The starting design is a 125-residue nanobody modelled against a bacterial PqqD family protein, with its CDR3 running along a target strand and its CDR2 resting on the adjoining sheet.

Target sequence: MYRKNPRVLETDLAHELILLDPGTGEMFSLNETGRRVWRALPADSAIALARELEAALEVDLETAERDVRALLHRLRASDLIQAE

Starting nanobody: EVQLVESGGGVVQPGGSLRLSCAASGFTVSESVTYWYRQAAGIERELIASIFISGVTLYVDSVKGRFTISRDNSENTMYLQMNSLRAEDTGLYYCAKAKITGYTVSITRYTPAYWGQGTLVTVSS

Co-folded model of the target and the binder:
């Protein structure tokens, strides 16, 4: 179970998403793939997000799952999401 | 060498307005993530506003609608327009610049890394 940290501020651009953690001042630029994962939160699992990427992008599930897990790891390490 | 120099602080009555300036050298403001922070006595610095490379702005709730961050690329200067000032806005105001501290295929992280020395704003009657 993955969910957004509610303190994170966000704003959309045409093909990227900007996140700001006001507690640390850290800012993050997510590309189109990263934005799609972020917008799909909350999510039950990495595989659930990977299936959304597979359906939306012409990418196989194995590649999507690997990329989603790497992104979720980075987002969690930066305290942008919470995992249960 | 990255330098940021704030100016425009002073004493103002509640409800008044001030415009702070942040003169930048050693980097291009329009190609950088930059911020305004403030620090009241006895409290940690707090982020109040930021402007991303694209020009998109983000504000914390306590200043939203009252403060406006902007930049003038020809002067390589960032501004903070402060309106409807309140006593709780009193503090030392800093501008800051980020550096990239993380990069992956899907996400780039910017962390505040360079700071000015601050300009004092006092809101009192």
């Amino acid at each position: 179970m993955y969910r957004k940290n509610p303190r994170v501020l966000e704003t959309d651009l045409a093909h990227e998403l900007i996140l700001l953690d006001p507690g640390t001042g850290e800012m993050f630029s997510l590309n189109e793939t990263g934005r799609r994962v972020w917008r799909a939160l909350p999510a039950d699992s990495a595989i659930a997000l990977a299936r959304e990427l597979e359906a939306a992008l012409e990418v196989d599930l194995e590649t999507a799952e690997r990329d989603v897990r790497a992104l979720l790891h980075r987002l969690r390490a930066s305290d942008l999401i919470q995992a249960e | 060498e990255v330098q940021l120099v704030e100016s425009g602080g002073g004493v103002v009555q509640p409800g008044g307005s001030l415009r702070l300036s942040c003169a930048a050298s050693g980097f291009t403001v329009s190609e950088s993530v930059t911020y305004w922070y403030r620090q009241a006595a006895g409290i940690e610095r707090e982020l109040i506003a930021s402007i991303f490379i694209s020009g998109v702005t983000l504000y914390v709730d306590s200043v939203k609608g009252r403060f406006t961050i902007s930049r003038d690329n020809s002067e390589n200067t960032m501004y903070l327009q402060m309106n409807s000032l309140r006593a709780e806005d009193t503090g030392l105001y800093y501008c800051a610049k980020a550096k990239i501290t993380g990069y992956t295929v899907s996400i780039t992280r910017y962390t505040p890394a360079y700071w000015g020395q601050g300009t004092l704003v006092t809101v009192s009657s």

Numbering is sequential along each chain and follows no antibody scheme. In CDR3, the binder's Ser106, Thr108 and Tyr110 pair backbone to backbone with the target's Asn31, Ser29 and Met27, while Ile107 sits against target Phe28, Leu30 and Leu71. In CDR2, Phe52, Val56 and Leu58 cover a mostly hydrophobic target patch formed by Thr11, Leu13, Ile18, Leu20 and Met27.

Nothing here has been made or tested; all structures and binding effects are computed. Each design adds one binder substitution to the incumbent, the best design so far, and is compared with it.

Predicted affinity after changing arginine 109 to lysine turns out about the same, so arginine stays. Both residues lie against target Glu26 and Phe28. Lysine adds a salt bridge to Glu26, but binder Thr111 loses its hydrogen bond to that glutamate, and the effects may cancel.

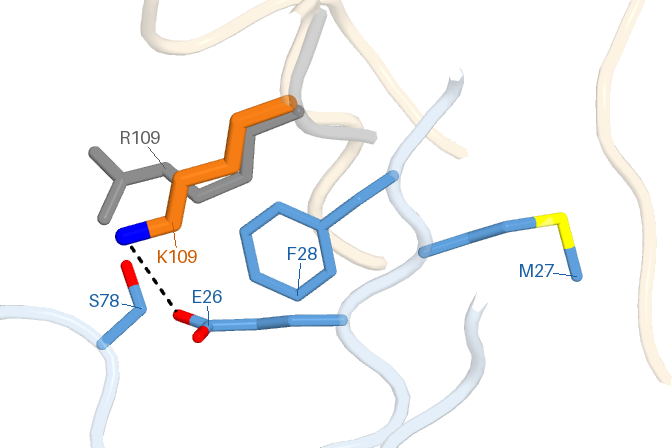
Arginine 109 (gray) to lysine (orange), with target Glu26, Met27 and Phe28 in blue. Throughout, dashed lines are the polar contacts of just the one model drawn; some don't hold up in repeat predictions, and the text doesn't count them.

Changing phenylalanine 52 to leucine leaves the modelled hold on the target looser. The ring rests on target Ile18 and Met27, and leucine may fit them less well, though the variant cannot be placed reliably enough to check.

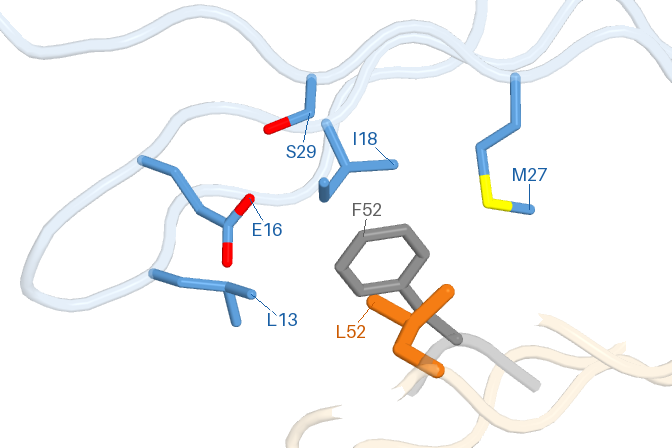
Phenylalanine 52 to leucine, beside target Ile18 and Met27.

With serine 54 changed to methionine, the nanobody is expected to bind about as avidly as the incumbent, so serine stays. Serine only grazes target Leu13, and the variant's geometry is too uncertain to say whether methionine reaches further.

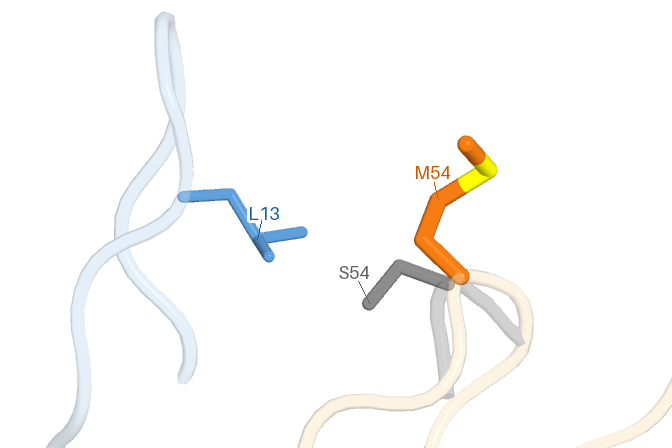
Serine 54 to methionine, near target Leu13.

Predicted binding deteriorates on changing leucine 58 to asparagine. Leucine covers target Thr11 and Leu20. The new contacts are uncertain, but a polar amide is plausibly a poor partner for that largely nonpolar surface.

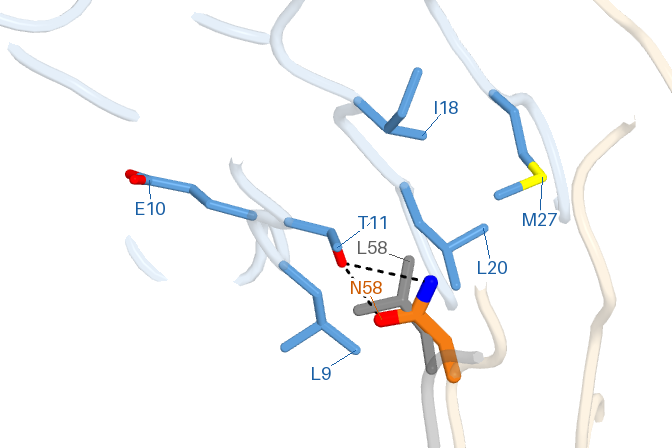
Leucine 58 to asparagine, with target Thr11 and Leu20.

The design carrying threonine 108 to alanine matches the incumbent in predicted binding and is not adopted. The hydrogen bond to target Ser29 survives because it joins two backbones. Binder Arg109 also gains a salt bridge to target Glu26, without evident benefit.

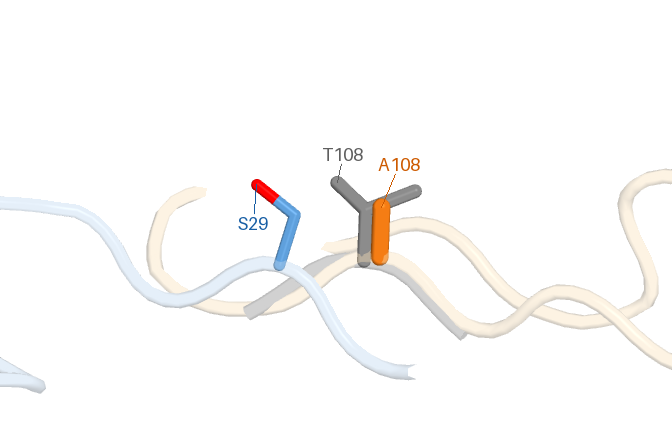
Threonine 108 to alanine, opposite target Ser29.

For threonine 104 to isoleucine, the computed outcome is negative. Threonine leans on Arg74 in a target helix. A larger side chain with no hydroxyl may suit that charged neighbour less, but there is no dependable structure to confirm it.

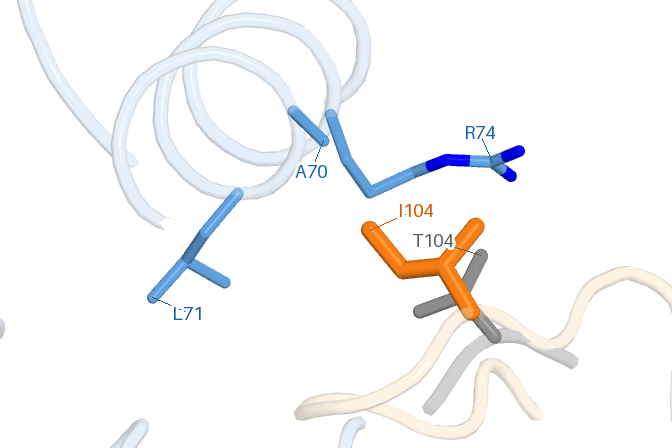
Threonine 104 to isoleucine, near target Leu71 and Arg74.

Modelled affinity following leucine 58 to arginine turns out lower. What becomes of the contacts with target Thr11 and Leu20 is unclear. Together with asparagine, though, arginine suggests that this spot disfavours polar groups, which are costly to strip of water.

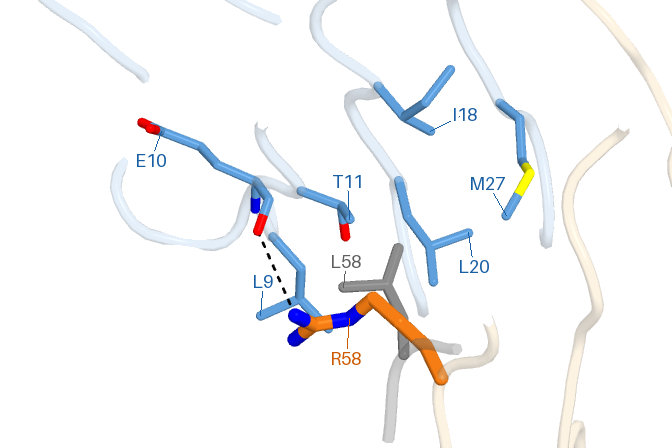
Leucine 58 to arginine, with target Thr11, Ile18 and Leu20.

Changing serine 54 to tryptophan loosens the predicted hold. Serine has only a marginal contact with target Leu13 to lose, and methionine is tolerated, so the rigid bulk of the indole may be the trouble. Its placement is unresolved.

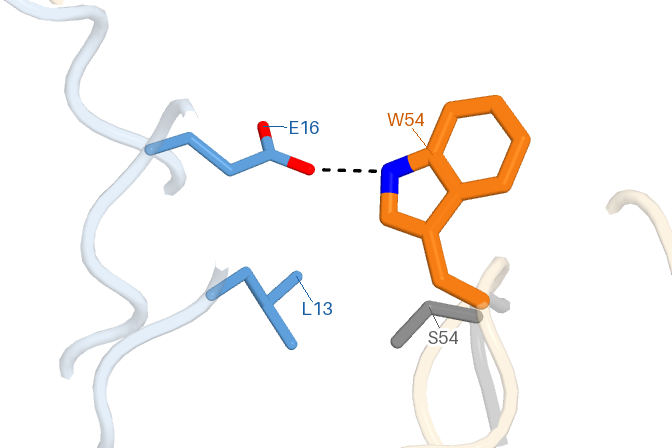
Serine 54 to tryptophan, near target Leu13 and Glu16.

With serine 106 changed to threonine, the nanobody is expected to bind more avidly, and this design becomes the incumbent. Both residues pair with the backbone of target Asn31 and touch Leu71, so the contacts do not explain the gain. Threonine's beta branch favours extended backbones and may steady the pairing.

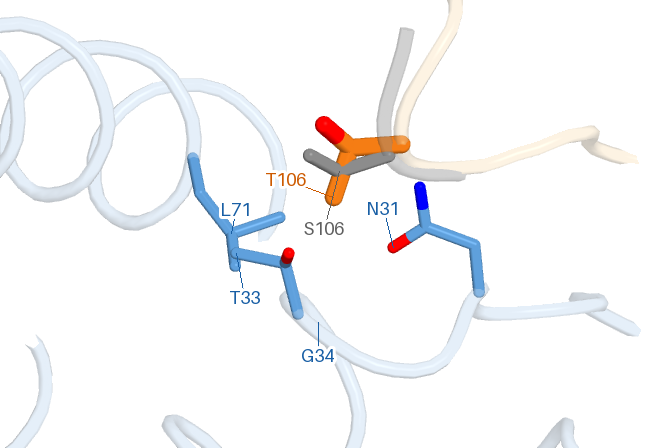
Serine 106 to threonine, with target Asn31, Thr33 and Leu71.

Computed binding remains comparable after changing arginine 109 to tyrosine, and arginine is retained. Tyrosine keeps the contact with target Phe28 but gives up Glu26, as does binder Thr111. Further away, binder Leu47 leaves target Pro22 while binder Ser54 settles against target Leu13. A positive charge at 109 appears dispensable.

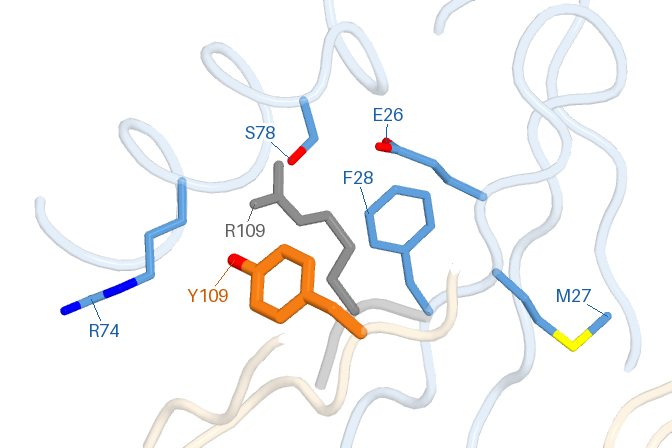
Arginine 109 to tyrosine, with target Glu26 and Phe28.

The design carrying phenylalanine 52 to leucine, now alongside Thr106, falls far short of the incumbent in predicted binding. In this background the ring touches target Leu13, Ile18, Met27 and Ser29. Leucine again gives no trustworthy arrangement, and hydrophobicity alone seems insufficient here.

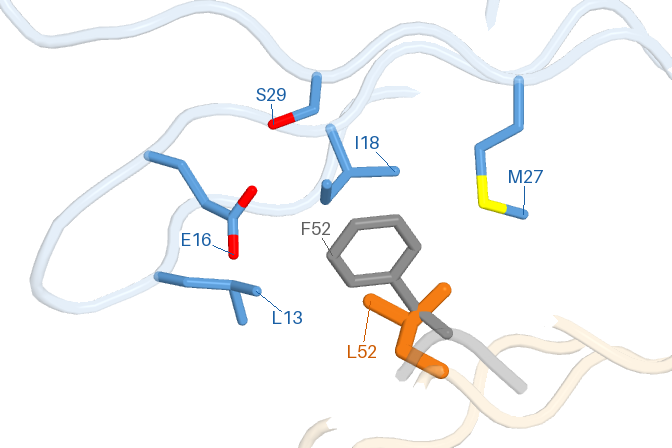
Phenylalanine 52 to leucine, amid target Leu13, Ile18, Met27 and Ser29.

For serine 50 to lysine, the computed outcome is strongly negative. Serine sits just within reach of target Leu20 and Met27. The lysine complex is poorly defined, but a long, charged side chain probably finds neither room nor a partner beside those hydrophobic residues.

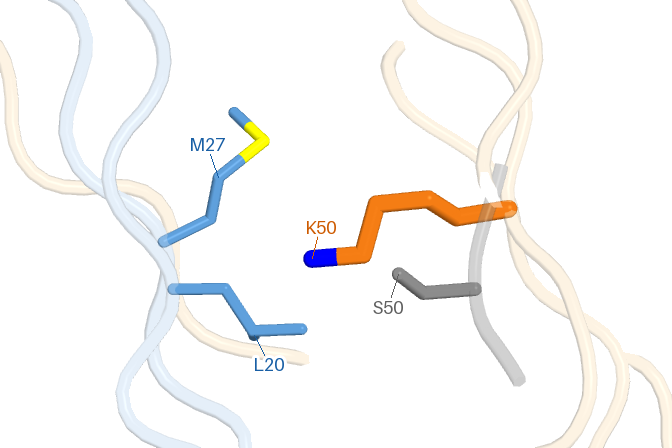
Serine 50 to lysine, facing target Leu20 and Met27.

Predicted affinity following leucine 58 to methionine turns out higher, and Met58 joins Thr106 in the incumbent. Methionine keeps the contacts with target Thr11 and Leu20 and extends to Leu9 and Glu10. Unlike asparagine and arginine it remains nonpolar, and its flexible, unbranched chain seems to cover more of the strand than leucine can.

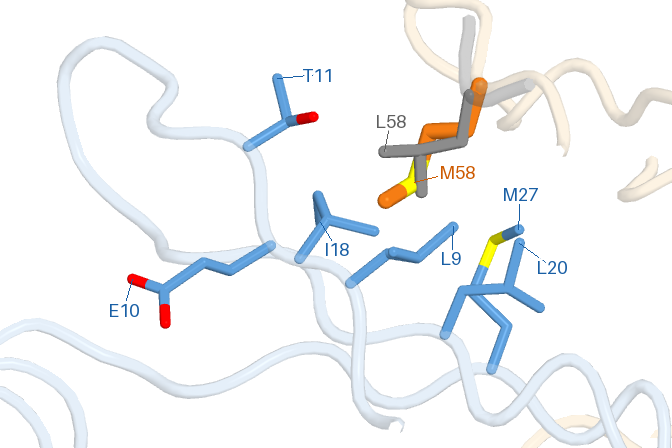
Leucine 58 to methionine, along target Leu9, Glu10, Thr11 and Leu20.

Changing phenylalanine 52 to serine tightens the modelled hold, and the substitution is carried forward. The ring touches target Leu13, Ile18 and Met27, whereas serine here touches only Met27, and binder Val56 picks up Ile18. One reading is that a small residue lets CDR2 settle closer, while leucine sacrifices the ring without freeing enough space. Leucine was only tried without Met58, however, so the comparison is imperfect.

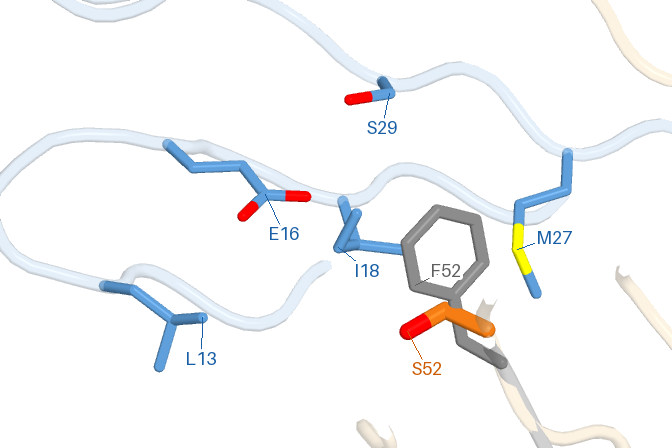
Phenylalanine 52 to serine, with target Leu13, Ile18 and Met27.

With valine 105 changed to serine, the nanobody is predicted to bind more avidly, making this the new incumbent. The backbone hydrogen bond to target Asn31 is unchanged, and no new contact accounts for the result. A polar side chain may simply be more comfortable where valine has no hydrophobic partner on the target.

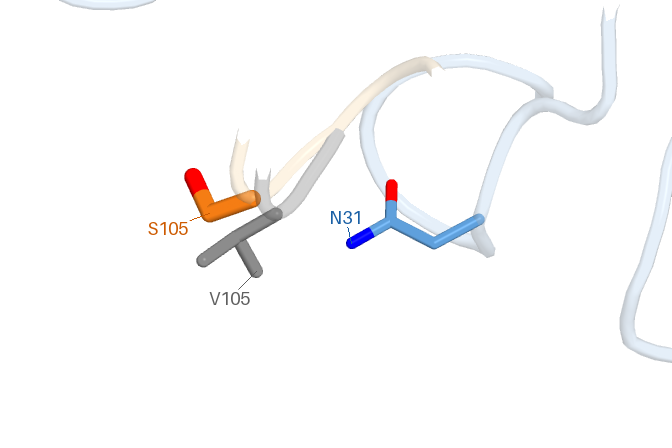
Valine 105 to serine, next to target Asn31.

Modelled binding remains comparable after changing threonine 108 to valine, so threonine stays. As with alanine, the backbone pairing with target Ser29 persists, suggesting that the side chain contributes little.

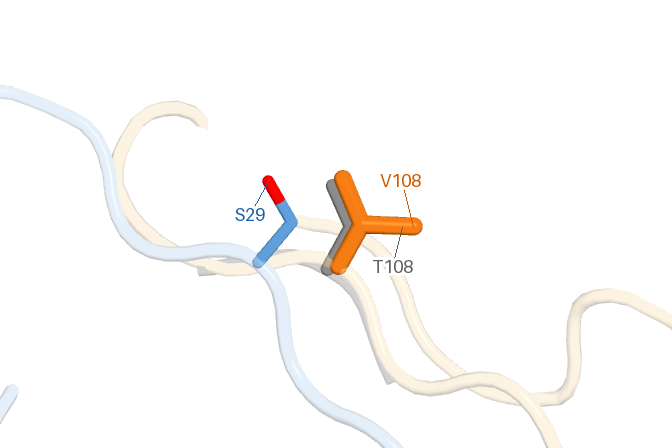
Threonine 108 to valine, opposite target Ser29.

The design carrying proline 112 to histidine underperforms the incumbent in predicted binding by a wide margin. Histidine keeps proline's contact with target Gly25 and even adds a hydrogen bond to the backbone of Thr24, so the contacts alone would mislead you. Proline's ring may be holding this end of CDR3 in shape.

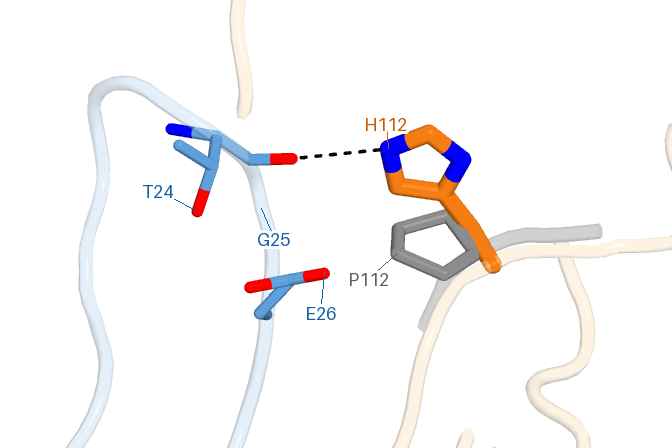
Proline 112 to histidine, beside target Thr24 and Gly25.

For serine 54 to isoleucine, the computed outcome is flat, and the incumbent stands. By now serine hydrogen bonds to target Glu16. Isoleucine trades that bond for packing against Leu13 and Glu16, while binder Val56 and Met58 both lose touch with target Ile18, in what looks like an even exchange.

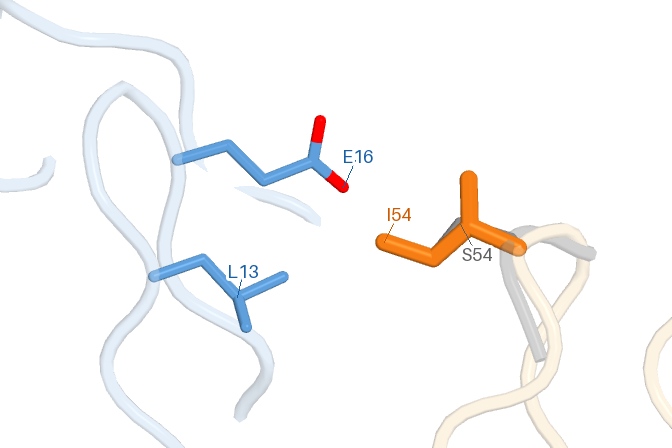
Serine 54 to isoleucine, near target Leu13 and Glu16.

The best design overall combines phenylalanine 52 to serine, leucine 58 to methionine, valine 105 to serine and serine 106 to threonine. Its predicted binding is far better than that of the start, and its interface is modelled with confidence.

Final nanobody: EVQLVESGGGVVQPGGSLRLSCAASGFTVSESVTYWYRQAAGIERELIASISISGVTMYVDSVKGRFTISRDNSENTMYLQMNSLRAEDTGLYYCAKAKITGYTSTITRYTPAYWGQGTLVTVSS

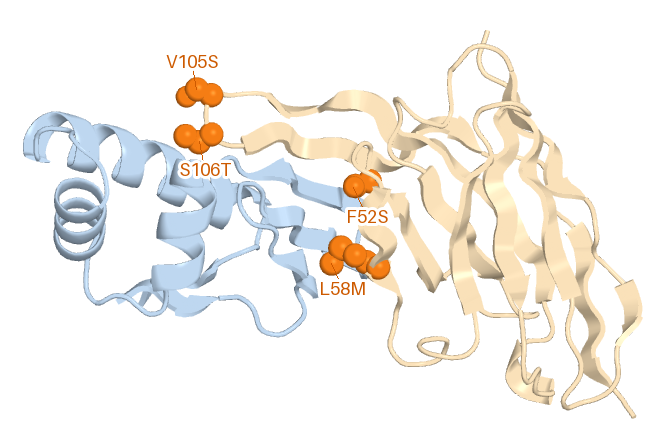
The final complex, with the target pale blue, the binder pale orange and side chains that differ from the start as orange spheres.

Against this target, the predictions favour an extended CDR3 that pairs with the target backbone from Met27 to Asn31. On the binder, that means serine at 105, threonine at 106 and proline at 112, with threonine preferred to isoleucine at 104. Ile107 supplies hydrophobic contact with target Phe28, Leu30 and Leu71, although it was never varied. There is latitude at binder position 108, which accepts alanine or valine, and at 109, where arginine, lysine and tyrosine all reach target Phe28.

In CDR2, the predictions favour a flexible, nonpolar methionine at 58 over target Leu9, Glu10, Ile18 and Leu20, with small serines at 50 and 52 near target Met27. Binder position 54 tolerates serine, methionine or isoleucine. The choices they argue against are asparagine or arginine at 58, tryptophan at 54 and, most strongly, lysine at 50, leucine at 52 and histidine in place of Pro112.